Editing a nanobody against a YrhB domain-containing protein

The target, a YrhB domain-containing protein from Comamonadaceae, or possibly one domain of it: MTITRNEATALVQSTVNQLASAAGDVFLIQPEFTVEVANGWVFFYNSEEFVRTGEPSAALAGNGPIFVTLEGKVHALATHTSWEKQLASL

The starting binder, a 118-residue nanobody: EVQLVESGGGLVQPGGSLRLSCAASGYTSYISFMGWYRQAPGKGREFVAAITRDGSTYYADSVKGRFTISRDNSKNTVYLQMNSLRAEDTAVYYCAAYSYYPYGLLYWGQGTQVTVSS

Here is the predicted structure of the unmutated complex.
């Protein structure tokens, strides 16, 4: 059973909203950076303030991309290794 | 891909000074800002200072007036001059560079230890 990109986006939006709430912040998915890959999608996000202003102090430090598979499994990726290499290991 | 290499950390007494350096290499044409974050044991990474492509500088309130960020454009190197150091400045300092192409990513160096202790 495969999900659509819209369904994947909804899963990521829910995840990102929970992360933001725990941090006392507001995060936005940057849809212009979303990458479609053979087995799903990779989503990128940052703080609303950074997206709105570009100010470096608002840029998130621990915001690894989020990979969602065609089956709807959500993987929070690390920031220290490229997302391409991390996908290859899944 | 951007690679970042830090240097200049060490042990210093309160009130002392250190200068950190960070050299960027690889696909540096799309870097919009470079800067420094720090992480004390058991805490998250905290913004310290940044300098944008156009030369604008940004500082955390906790370091404003004591730290100065600067850049050597010809070498893709940023510097953090740290004066009037305090015990609470003890942390691993990470160089960071934000690249906006093809997707927005913050790249990290390996970190350099700064210890401020009597």
């Amino acid at each position: 059973m495969t999900i659509t990109r819209n369904e994947a986006t909804a899963l990521v939006q829910s995840t990102v909203n929970q992360l933001a709430s725990a941090a006392g912040d507001v995060f936005l998915i940057q849809p212009e950076f979303t990458v479609e890959v053979a087995n799903g999608w990779v989503f990128f996000y940052n703080s609303e303030e950074f997206v709105r202003t570009g100010e470096p102090s608002a840029a998130l430090a621990g915001n690894g991309p989020i990979f969602v598979t065609l089956e709807g499994k959500v993987h929070a990726l690390a920031t220290h290794t490229s997302w391409e290499k991390q996908l290859a290991s899944l | 891909e951007v690679q970042l290499v830090e240097s200049g950390g060490g042990l210093v007494q309160p009130g002392g000074s250190l200068r950190l350096s960070c050299a960027a290499s690889g696909y540096t044409s799309y870097i919009s800002f470079m800067g420094w974050y720090r992480q004390a044991p058991g805490k998250g990474r905290e913004f310290v200072a940044a300098i944008t492509r156009d030369g604008s500088t940004y500082y955390a309130d906790s370091v404003k007036g004591r730290f100065t960020i600067s850049r050597d454009n010809s070498k893709n190197t940023v510097y953090l001059q740290m004066n009037s150091l305090r015990a609470e400045d003890t942390a691993v300092y990470y160089c960071a560079a934000y690249s906006y192409y093809p997707y927005g990513l913050l790249y990290w160096g390996q970190g350099t230890q700064v210890t401020v202790s009597s």

Numbering runs sequentially along each chain, with no antibody scheme. Every structure and change in binding here comes from computation, and none has been measured.

On one side of the site, binder F33, Y37, F47, A50, T52 and Y58 surround target P56, while binder Y98 meets target F50. On the other, binder Y103 and L105, in the CDR3 loop, cover a hydrophobic patch of target F33, V35, F44 and W83. Each candidate is compared with the reference, the best design so far.

Problem. Is the A50→L variant, edited in CDR2, predicted to bind more strongly?

Solution. No, it appears to bind far more weakly. Alanine rests its methyl against target P56, whereas the leucine candidate has no reliable bound structure. There is probably too little room for a larger side chain.

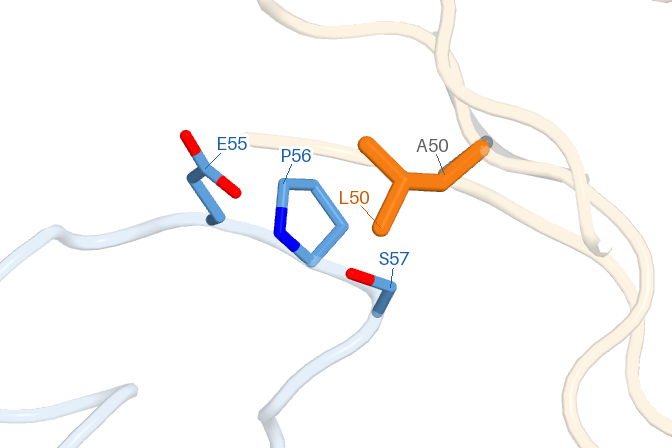
A50→L overlaid on the reference pose, with the old side chain gray, the new one orange and target E55, P56 and S57 blue. Only one of the repeated predictions is pictured each time, with dashes for its possible hydrogen bonds; the text counts only contacts that most of the models share.

Problem. Would F33→H in CDR1 give us a better binder?

Solution. No, a much worse one is predicted. Phenylalanine lies against target F50, P56 and A59, and with histidine the binder's placement becomes uncertain. A smaller, more polar ring plausibly suits these nonpolar neighbours poorly.

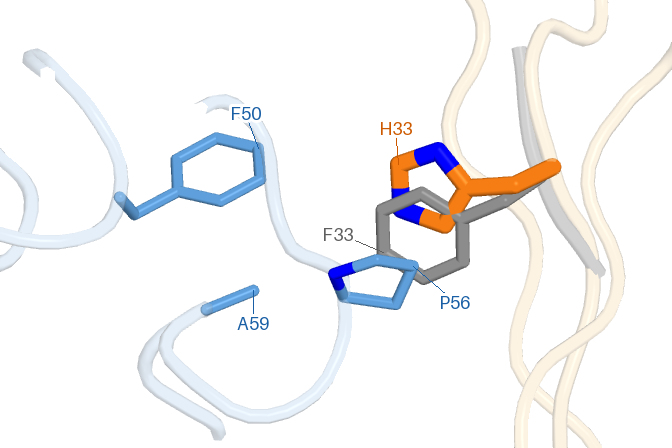
F33→H overlaid on the reference pose, beside target F50, P56 and A59.

Problem. How does Y58→E in CDR2 alter the interaction?

Solution. The predicted interaction is enhanced. Tyrosine leans on target E55 and P56; glutamate instead contacts target S57, hydrogen bonding to its side chain and backbone. These bonds seem to outweigh the nearby negative charge of target E55. This candidate becomes the reference.

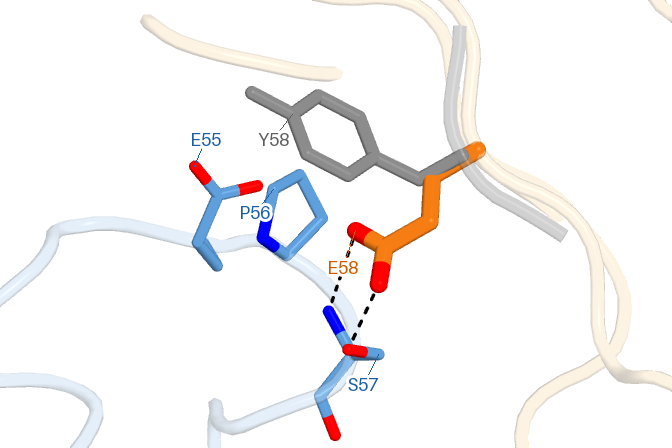
Y58→E with target E55, P56 and S57.

Problem. With E58→Q in CDR2 and L105→R in CDR3, how does binding compare with the reference?

Solution. It is computed to be weaker. Glutamine keeps the bonds to target S57 and adds one to target E55. Arginine gives up leucine's contact with target F44 and only grazes target T79, T81 and S82. Binder Y37 also leaves target A61, and binder Y103 loses its bond to target E84. Lost hydrophobic packing is the likelier cause, though neither edit is isolated.

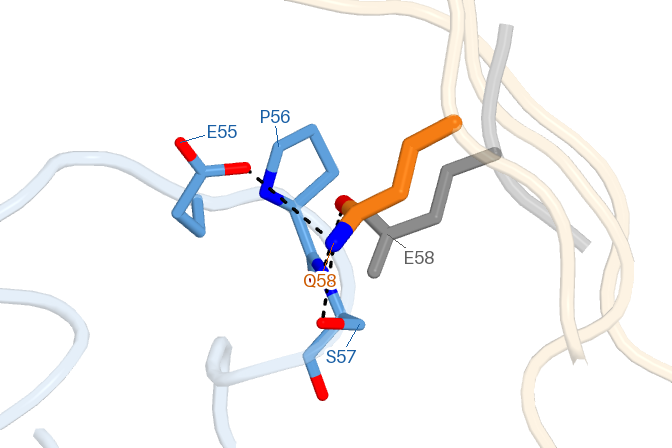
E58→Q with target E55, P56 and S57.

Problem. Do A50→Q and E58→Y, both in CDR2, improve binding?

Solution. No, they make predicted binding far worse. Alanine's contact with target P56 and glutamate's bonds to target S57 give way to an unresolved complex. Since tyrosine merely restores the starting residue, the loss of a defined structure points to glutamine, probably through crowding.

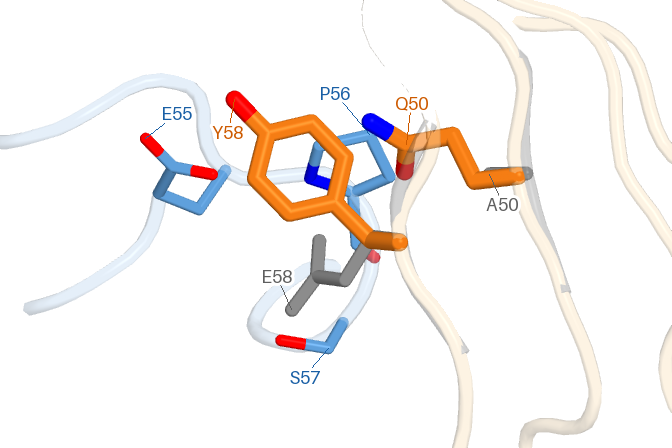
A50→Q and E58→Y overlaid on the reference pose, near target E55, P56 and S57.

Problem. Is Y98→R in CDR3 predicted to strengthen binding?

Solution. No, binding appears much weaker. Tyrosine sets its ring against target F50, while the arginine candidate cannot be placed reliably. A flexible, charged chain is presumably a poor substitute for that aromatic contact.

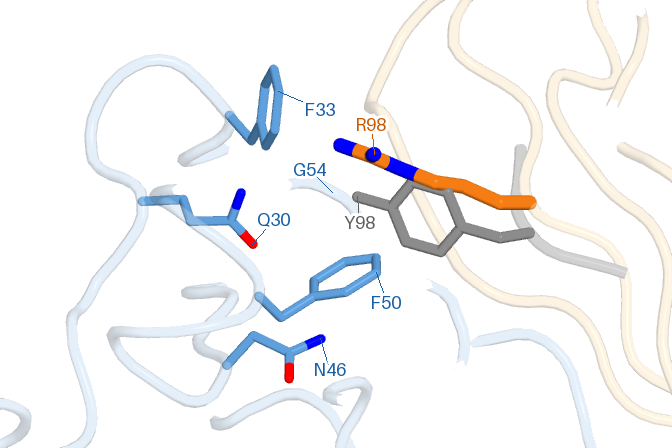
Y98→R with target Q30, F33, N46, F50 and G54.

Problem. Would ordering F33→Y in CDR1 get us a better binder?

Solution. No, we should expect a far worse one. Only a hydroxyl is added to the ring facing target F50, P56 and A59, yet no convincing complex emerges. Burying that polar group without a partner may be costly.

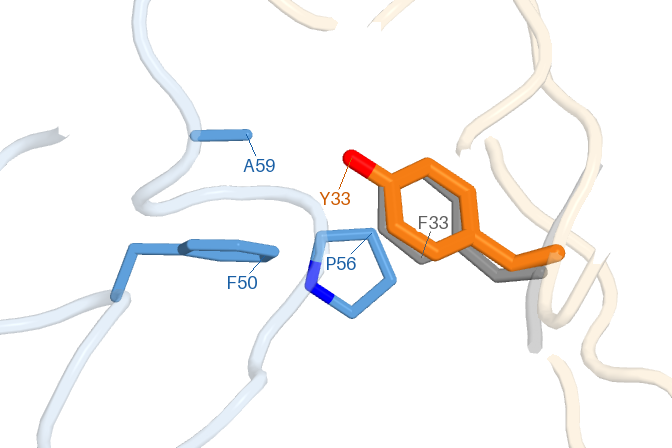
F33→Y with target F50, P56 and A59.

Problem. What does L105→Y in CDR3 do to the interaction?

Solution. The modelled interaction is greatly diminished. Tyrosine keeps leucine's contact with target F44 and reaches target P65, but binder F33 loses target A59 and binder T52 loses target P56. The larger ring may shift the whole binder, so that a local gain costs packing elsewhere.

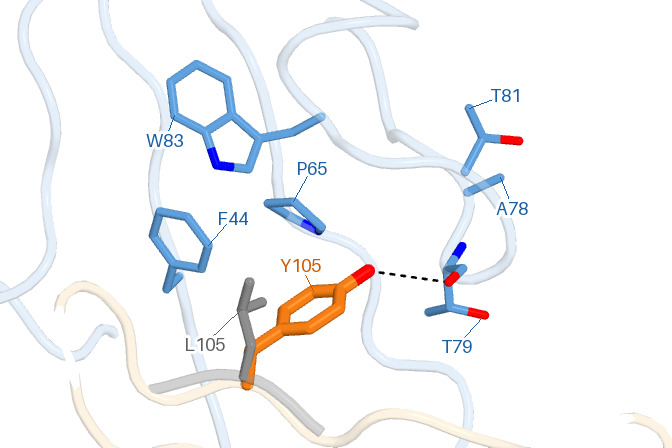
L105→Y with target F44, P65, A78, T79, T81 and W83.

Problem. How does the CDR3 variant Y98→W bind compared with the reference?

Solution. Far more weakly, by prediction. Tyrosine sits against target F50, but tryptophan leaves the binding arrangement in doubt. Being aromatic seems insufficient here, and the fused rings may be too bulky.

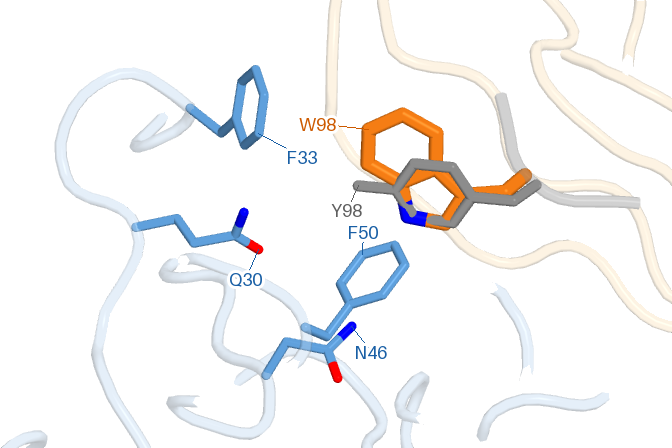
Y98→W with target Q30, F33, N46 and F50.

Problem. Does F33→I in CDR1 improve binding?

Solution. No, computed binding is much worse, with no dependable structure. Isoleucine is hydrophobic, but its short, branched chain probably cannot span target F50, P56 and A59 as the flat ring does.

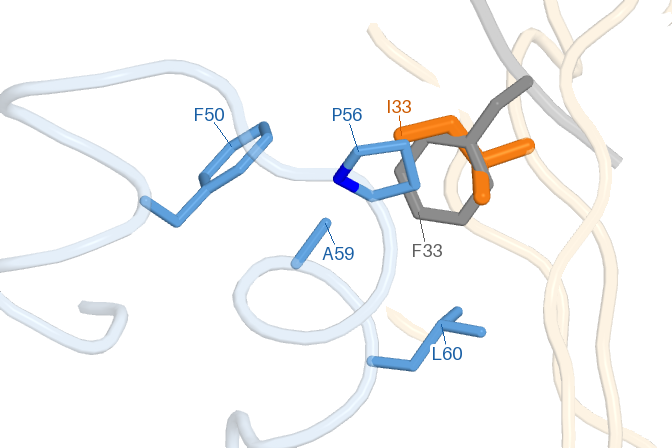
F33→I with target F50, P56, A59 and L60.

Problem. Is a candidate with Y100→W and G104→Y, both in CDR3, predicted to bind more strongly?

Solution. No, it appears far weaker. Both original residues just brush target F33, and the glycine also skims target F44. Enlarging them leaves no trustworthy complex. Crowding is plausible, but either edit could be responsible.

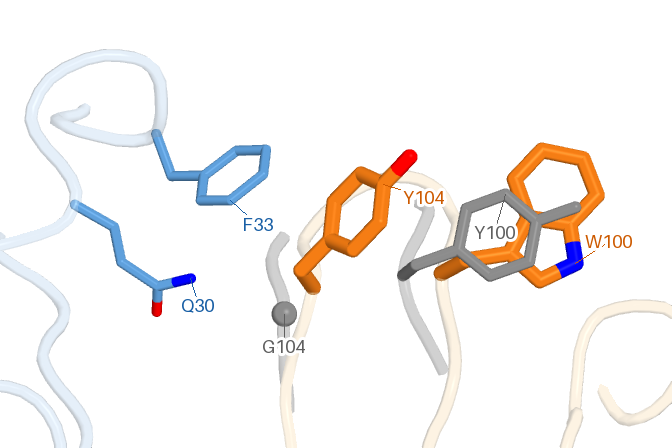
Y100→W and G104→Y with target Q30 and F33.

Problem. Would G104→P in CDR3 give us a better binder than we have now?

Solution. Yes, a better binder is predicted. Where glycine hardly reaches the target, proline settles against target Q30, F33 and F44. In exchange, binder Y37 loses its hydrogen bond to the backbone of target P56, and binder Y103 loses its contact with target F33 and its bond to target E84. Compact nonpolar packing, perhaps with a stiffer loop, seems worth more. The reference now carries Y58→E and G104→P.

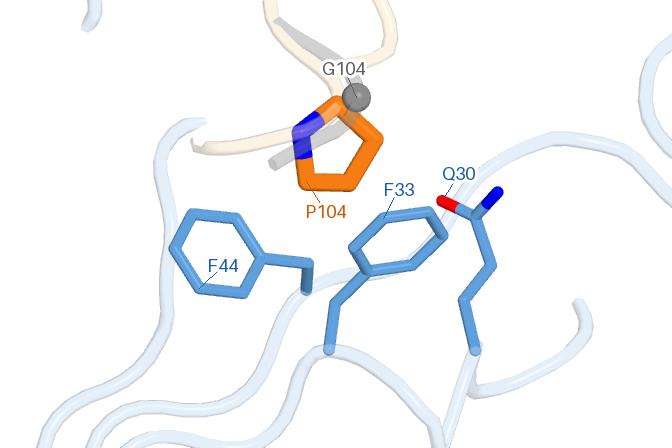
G104→P with target Q30, F33 and F44.

Problem. How do L105→M and L106→Y in CDR3 alter the interaction?

Solution. They sharply diminish it in the prediction. Binder L105, by now touching target F44 and P65, becomes a methionine with no lasting contact, and binder P104 loses target Q30. At 106, a glancing approach to target L60 and A61 becomes packing against both and target A59, while binder Y98 gains a hydrogen bond to target N46. These gains apparently cannot repay the losses, though the edits are not tested separately.

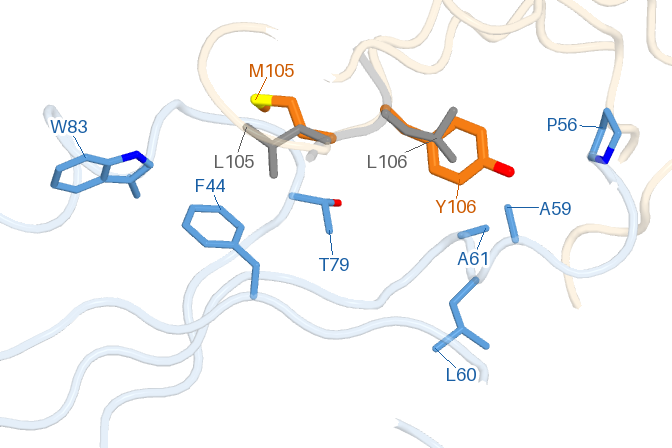
L105→M and L106→Y with target residues including F44, A59, L60 and A61.

Problem. With Y98→L in CDR3, how does binding compare with the reference?

Solution. It is expected to be much weaker. Removing the ring that meets target F50 leaves the binder without a well-defined position. Taken with arginine and tryptophan, this suggests a need for a ring of about tyrosine's size.

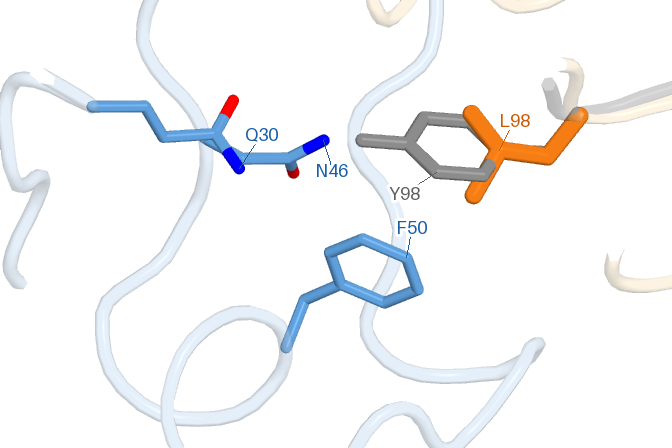
Y98→L with target Q30, N46 and F50.

Problem. Do Y98→F and Y103→W in CDR3 improve binding?

Solution. Yes, predicted binding improves. Phenylalanine holds the contact with target F50 without tyrosine's hydroxyl. Tryptophan keeps the packing against target V35, F44 and W83 and restores a hydrogen bond to target E84. A broad ring bearing an NH donor plausibly suits a hydrophobic patch beside an acid, but the credit belongs to the pair. Both edits join the reference.

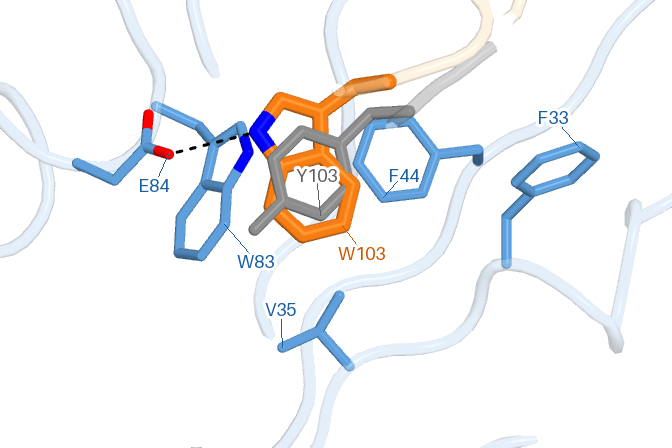
Y103→W with target F33, V35, F44, W83 and E84.

Problem. Are F33→D in CDR1 and W103→M in CDR3 predicted to strengthen binding?

Solution. No, it appears far weaker, and no credible complex forms. Aspartate brings a charge to nonpolar target F50, P56 and A59. Methionine removes the ring lying on target V35, F44 and W83, along with the donor to target E84. Both sides of the site may suffer.

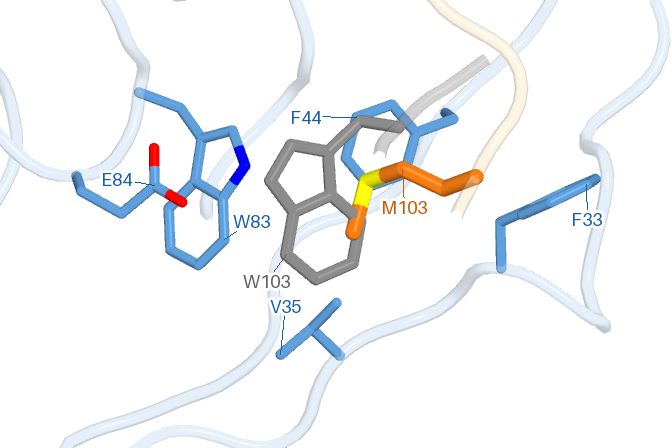
W103→M overlaid on the reference pose, among target F33, V35, F44, W83 and E84.

Problem. Would ordering S32→A in CDR1 give us a better binder?

Solution. No, an equivalent one is predicted. Neither serine nor alanine makes steady contact with the target, which probably explains the indifference. The reference keeps serine.

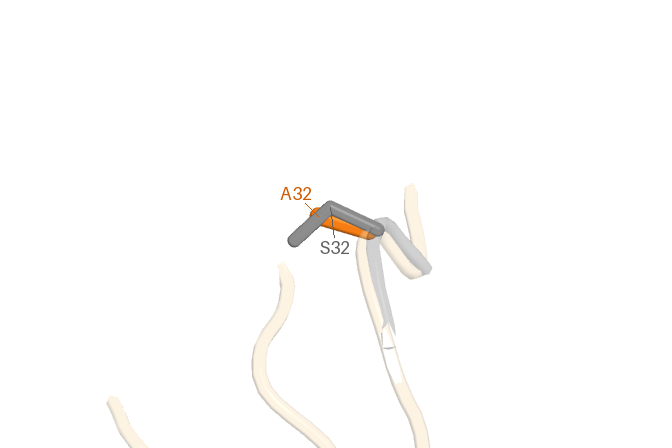
S32→A, with no target residue near enough to draw.

Problem. What do F33→W in CDR1 and L106→M in CDR3 do to the interaction?

Solution. They leave its computed strength about unaltered. Tryptophan covers target F50, P56 and A59 as phenylalanine does, while methionine trades leucine's hold on target A61 for a faint touch on target A59 and L60. Binder Y100 gains target F50, binder T52 loses target P56, and binder W103 rests against target E84 instead of hydrogen bonding to it. Gains and losses may cancel, and the reference stands.

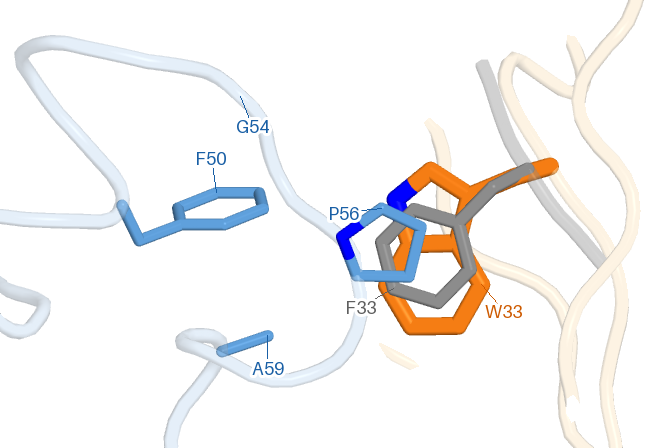
F33→W with target F50, G54, P56 and A59.

Problem. Do T52→V in CDR2 and P104→L in CDR3 improve binding?

Solution. No, they make modelled binding far worse. In the reference, threonine touches target P56 and proline touches target F33 and F44; the candidate has no reliable structure to compare. Losing proline's compact rigidity may matter, but the contacts cannot tell us which edit is to blame.

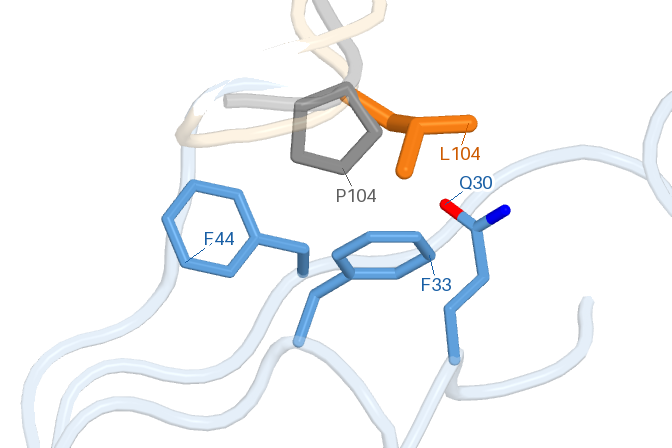
P104→L with target Q30, F33 and F44.

The best design overall carries Y58→E, Y98→F, Y103→W and G104→P. Its complex is modelled with confidence, and it is predicted to bind far better than the starting nanobody.

Its sequence: EVQLVESGGGLVQPGGSLRLSCAASGYTSYISFMGWYRQAPGKGREFVAAITRDGSTEYADSVKGRFTISRDNSKNTVYLQMNSLRAEDTAVYYCAAFSYYPWPLLYWGQGTQVTVSS

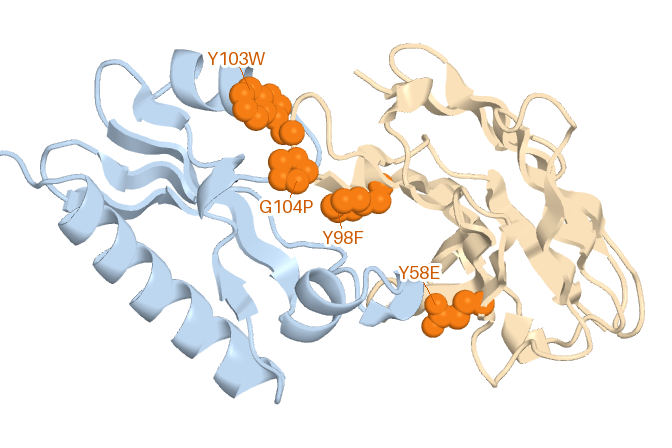
The final complex, with the target pale blue, the binder pale orange and the side chains that differ from the start as orange spheres.

What, then, does this target want? Around target P56, the predictions favor a close fit from binder F47, T52 and a small A50. Binder position 33 does best with a large, mostly nonpolar aromatic: phenylalanine, or perhaps tryptophan, which is tolerated alongside L106→M. They favor glutamate at binder 58, hydrogen bonding to target S57, and phenylalanine or tyrosine at binder 98, against target F50.

Around target F44, they favor tryptophan at binder 103 (tested together with F98), proline at 104 and leucine at 105, with binder L106 and W108 resting on target A61 nearby.

They argue against enlarging binder 50, placing histidine, tyrosine or a nonaromatic residue at 33, using arginine, leucine or tryptophan at 98, and replacing leucine at 105. New contacts alone are a poor guide, so weigh each against the packing it may disturb around target P56 and F44.